# A minibinder along a strand of a Niabella DUF3574 protein

The starting design is a 63-residue minibinder that lays its second strand alongside a strand of its target, a DUF3574 domain-containing protein from Niabella. Every structure and outcome here is computed, with nothing measured in the lab.

Target sequence: MAVPKQIAAVMMAVALLAGCATTQRTDLYFGRNIPGGGQVTEQQWKAFSDSILTPAFSGGYTETDAQGKWLDPGIGKTITEDTKVVTVIGKRSAKRNKQLNRVTEAYINRFNQQAVLRVDGKVRQWFIMKKAIN

Starting binder: MSEEEDPGYSLRVLGRKKVGDLTVTLYMSKPFADEDDKPEVKARLRAKFRAAVKAIEAALAAQ

Binder T23, T25 and Y27 make backbone hydrogen bonds with target D120, R118 and V116, while binder V24 and L26 cover target A115, L117 and V119. On one flank, binder S10 and L11 meet the target helix carrying N101, T104 and E105. On the other, the binder's second helix reaches target W70, D72 and P73.

## The paired strand and its neighbors

In trial 1, P31R, placed in the starting design, shifts predicted binding favorably. Neither proline nor arginine holds a steady target contact from this spot in the binder's first helix, but neighboring F32 now settles against target Q113 and Q114. The benefit may be indirect, with the loss of proline letting the backbone adjust. R31 is carried forward.

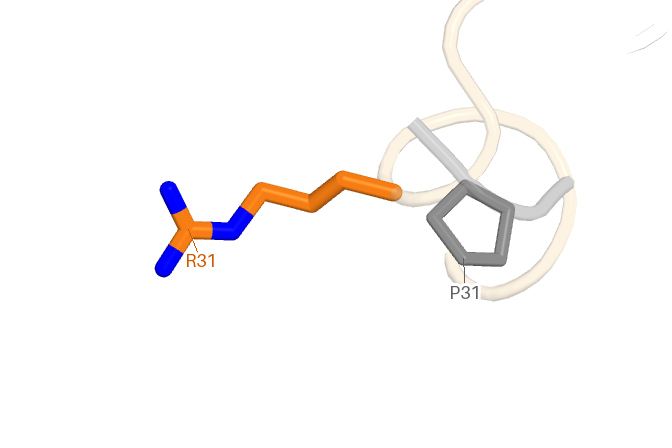
The P31R swap, with the old side chain gray and the new one orange; target residues, blue in close-ups, are too distant to be drawn. Dashes in these pictures mark polar contacts in a single prediction; the description keeps to bonds found in a majority of the models.

In trial 2, the S10T, Y27F and M28I variant shows improved predicted binding. In the binder's opening loop, T10 keeps the backbone hydrogen bond to target E105 and adds a side-chain bond. On the paired strand, F27 preserves tyrosine's contacts with target V116 and R118, and I28 rests on target A115, which methionine only grazed. Binder F32 loses its new contacts. No swap can be credited alone, and all three join the running best.

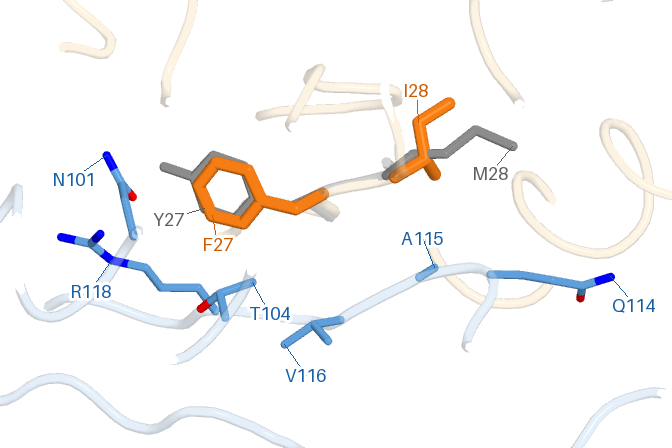
Y27F and M28I, with target Q114, A115, V116 and R118.

In trial 3, introducing L11H and T23N sharply decreases predicted affinity. Binder N23 keeps the backbone pairing with target D120. On the first strand, H11 gains a hydrogen bond to target E105 but gives up leucine's contact with target T104, and binder T10 loses its backbone bond. A polar ring may fit this helix face poorly, though T23N could share the blame. Neither is kept.

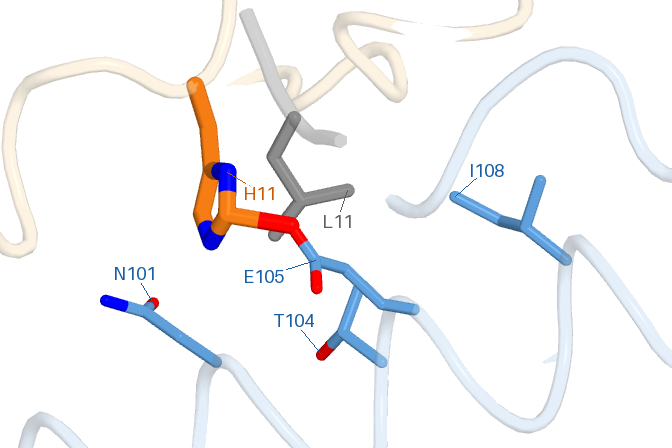
L11H beside target N101, T104, E105 and I108.

In trial 4, Y9W, L26A and I28P are expected to leave the binder holding the target far less tightly. Previously, binder Y9 brushed target E105, L26 covered target A115 and L117, and I28 met A115. The variant cannot be placed reliably, so its contacts are unknown. Alanine removes nonpolar bulk and proline tends to disrupt strands, either of which could undermine the pairing. The set is dropped.

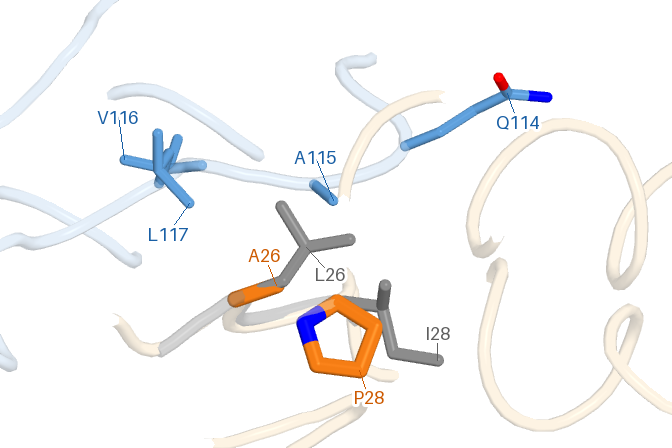
L26A and I28P, with target Q114 through L117.

## The outer edges and the target helix

In trial 5, the predicted outcome for M1K, against the running best, is a wash. Neither residue at the binder's N-terminus makes lasting contact with the target, so the added charge presumably has nothing to act on. M1 stays.

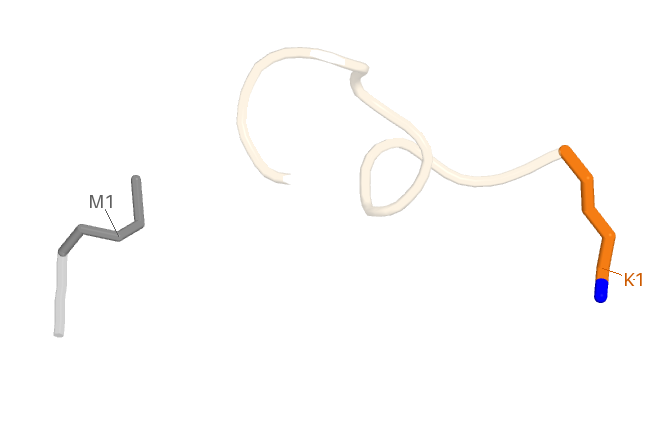
M1K, with no target residue near enough to be drawn.

In trial 6, given Y9H and L11H, modelled binding drops steeply. Binder position 9 loses its glancing touch on target E105, and H11 retains target N101 but leaves T104 and E105. Binder I28 and L45 also come off target A115. This again suggests that histidine cannot replace leucine's fit to the helix, though it is not tested alone. Both swaps are discarded.

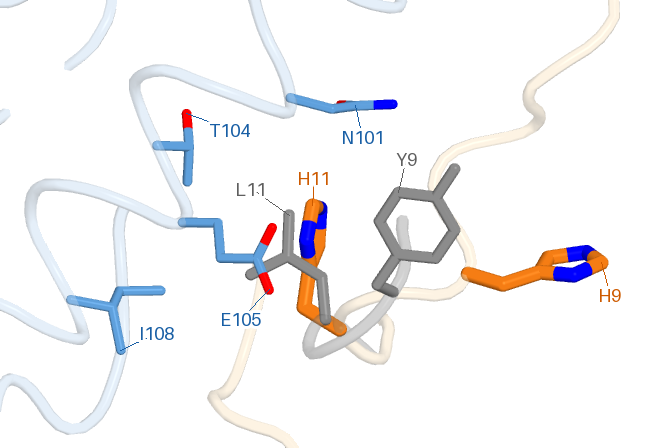
L11H and Y9H, with target N101, T104, E105 and I108.

In trial 7, R31K, placed in the running best, leaves predicted binding about where it was. Arginine only skims target N112, and lysine finds no steady partner. Binder T10 loses its backbone bond to target E105 at little apparent cost. R31 stays.

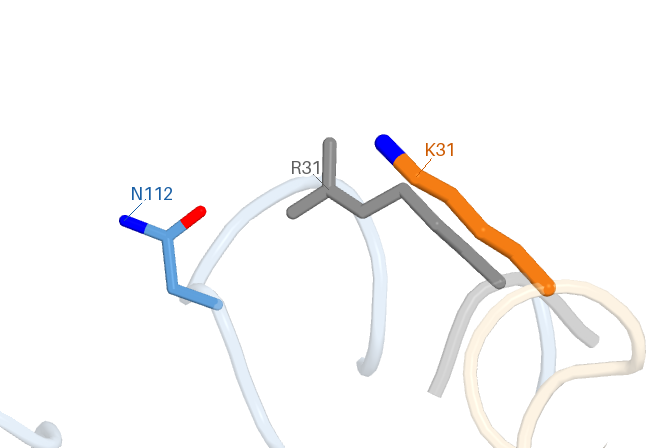
R31K near target N112.

## The two flanks of the sheet

In trial 8, the L11Y, F27L and L45H variant shows greatly reduced predicted binding. Binder Y11 hydrogen-bonds to target N101 and reaches I108, but misses T104. Binder L27 keeps its backbone pairing but loses the ring's contact with target R118. In the second helix, H45 holds target Q114 and lets go of A115. Each swap sacrifices some packing, so any could contribute, and none is kept.

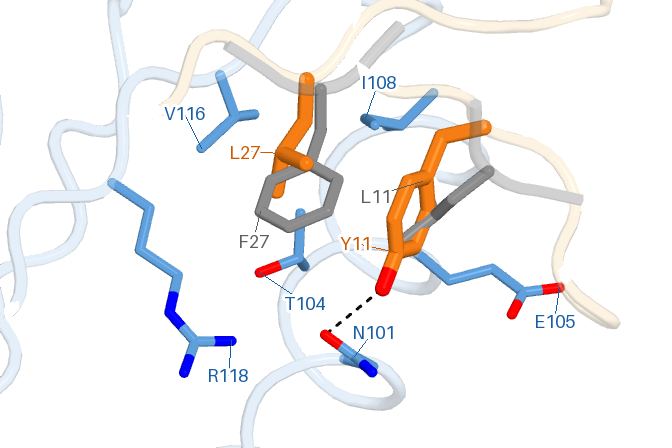
F27L and L11Y, with target N101, T104, E105, I108, V116 and R118.

In trial 9, introducing L45H alone decreases predicted affinity, less severely than the triple swap. Histidine keeps leucine's contacts with target Q114 and A115 and adds a hydrogen bond to Q114, while binder I28 slips off A115. The contacts explain this only partly; burying a more polar side chain may cost more than the bond repays. L45 stays.

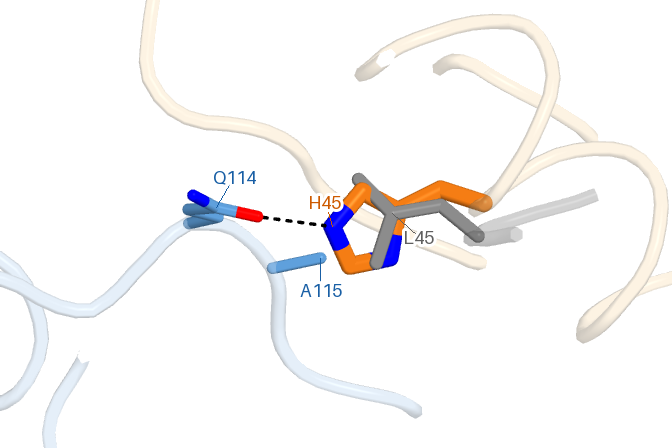
L45H against target Q114 and A115.

In trial 10, Y9N, L11Y and R44F are expected to leave binding much weaker. Binder N9 has no stable contact, and Y11 again bonds to target N101 while losing T104. In the second helix, F44 leans on target W70 but forfeits arginine's salt bridge to target D72. Both the altered helix fit and the missing charge pair are plausible causes. The running best is unchanged.

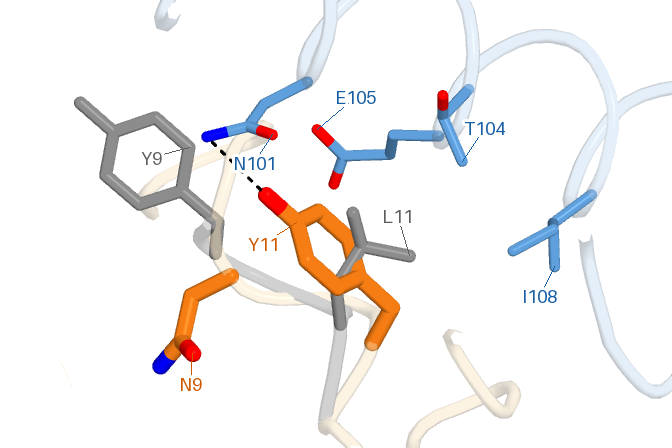
L11Y and Y9N, with target N101, T104, E105 and I108.

## Around target W70, A115 and L117

In trial 11, the predicted outcome for K48Y is a gain over the running best. In the binder's second helix, lysine lay against target W70 and formed a salt bridge with target E81. Tyrosine keeps only the W70 contact, and its ring may be a better partner for tryptophan. Far away, binder E3 and E4 pick up contacts with target N97, R92 and S93, which may also help. Y48 is carried forward.

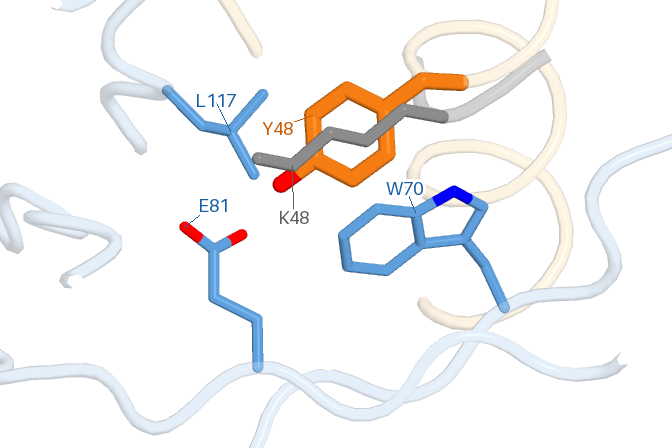
K48Y with target W70, E81 and L117.

In trial 12, given L26A alone, computed binding falls sharply. Leucine covered target A115 and L117 from the middle of the paired strand, whereas alanine scarcely reaches target V116 and L117. The new contacts of binder E3 and E4 vanish too. Strand pairing seems to need nonpolar bulk here, and this swap could account for much of the loss in trial 4. L26 stays.

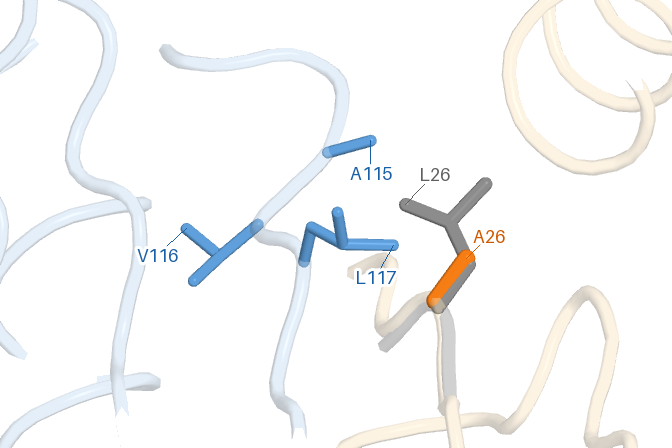
L26A opposite target A115, V116 and L117.

In trial 13, L22R and L45Y, placed in the running best, shift predicted binding favorably. On the paired strand, R22 gives up leucine's contact with target V119 and merely skirts D120 and G121. Binder Y45 keeps the packing against target Q114 and A115 and hydrogen-bonds to Q114. Binder R31 now bonds to target N112, and F32 returns to Q114. Tyrosine looks the likelier contributor, but is not isolated. Histidine also bonded to Q114 and fared worse than leucine, so any advantage may lie in the larger, less polar ring. Both swaps are kept.

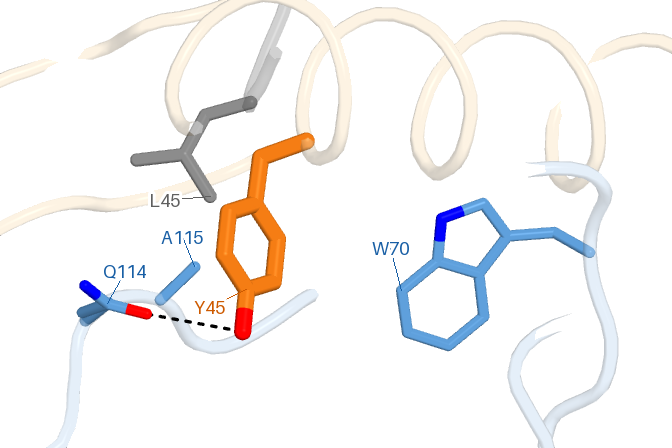
L45Y with target W70, Q114 and A115.

In trial 14, the Y45R variant shows much weaker predicted binding. Arginine hardly meets target Q114, losing both the hydrogen bond and the packing, and binder R44 comes away from target W70. This site appears to suit a bulky, largely nonpolar side chain better than a flexible charged one. Y45 stays.

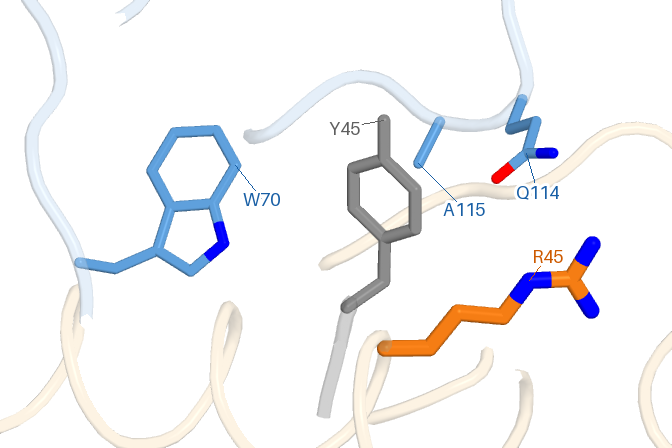
Y45R with target W70, Q114 and A115.

## Loops and helices around the rim

In trial 15, introducing E4L, D21E and Y48I greatly decreases predicted affinity. In the opening loop, L4 rests against target R92 and S93 but loses glutamate's salt bridge to R92 and the backbone bond to target N97. Binder position 21 remains a marginal loop contact. Binder I48 still touches target W70 but not L117, which tyrosine reaches in the running best, and binder R44 loses W70. Positions 4 and 48 are both suspects, and the set is dropped.

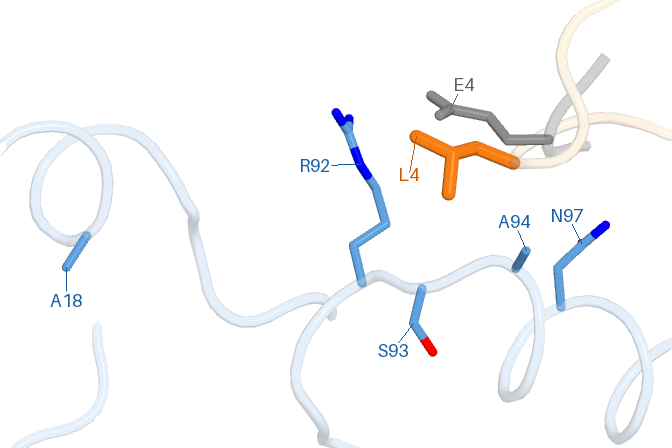
E4L with target R92, S93, A94 and N97.

In trial 16, S2D and F32Y are expected to leave the binder holding about as tightly. Binder position 2 has no steady contact either way, and Y32 lies against target Q114 as phenylalanine did, its hydroxyl gaining no bond to the target. Contacts elsewhere are both gained and lost. Neither swap is kept.

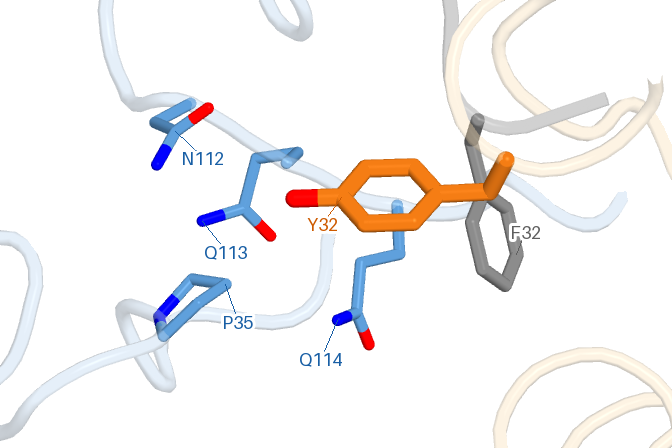
F32Y with target P35, N112, Q113 and Q114.

In trial 17, the predicted outcome for A55R is a loss. Alanine, in the binder's second helix, has no regular target contact, while arginine just reaches target K69, bringing like charges together. Binder E4 also loses its bonds to target R92 and N97, and T10 its backbone bond to target E105. Repulsion is plausible, though it does not readily explain those distant changes. A55 stays.

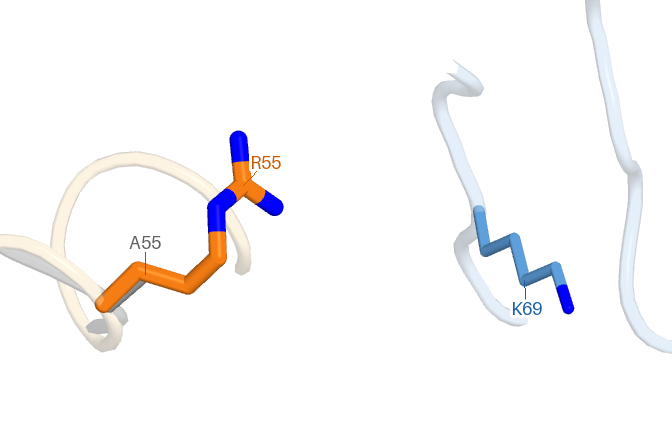
A55R near target K69.

## The whole interface

The best design emerges from trial 13 and carries S10T, L22R, Y27F, M28I, P31R, L45Y and K48Y. It is predicted to bind far better than the start, with a confidently modelled interface.

Final binder: MSEEEDPGYTLRVLGRKKVGDRTVTLFISKRFADEDDKPEVKARYRAYFRAAVKAIEAALAAQ

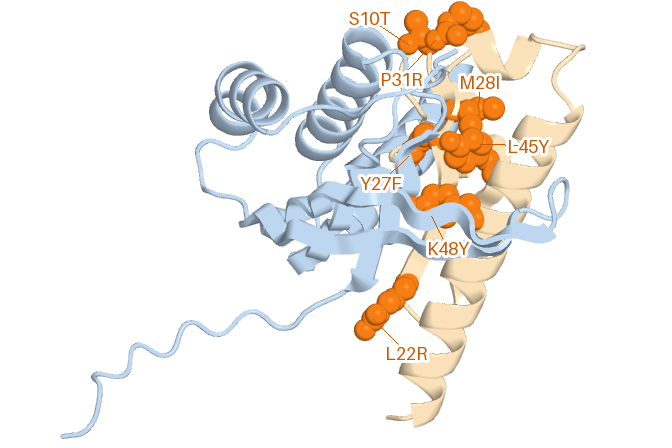
The final complex, with the target pale blue, the binder pale orange and side chains that differ from the start as orange spheres.

The predictions favor a binder strand paired with target V116, R118 and D120 and backed by nonpolar side chains. Leucine at binder position 26, over target A115 and L117, is the best supported, with F27 and I28 alongside. In the second helix, they favor tyrosine at 48 against target W70, and a bulky, largely nonpolar residue at 45, tyrosine in the best design, against target Q114 and A115. At binder position 31, arginine does better than proline, and lysine serves about as well.

Combined swaps point less firmly to leucine at binder position 11 against the target helix, threonine at 10 bonding to target E105, and salt bridges from binder R44 to target D72 and binder E4 to target R92. The predictions argue against shrinking binder L26, placing histidine or arginine at 45, or placing arginine at 55, and more tentatively against histidine or tyrosine at 11 and proline in the paired strand.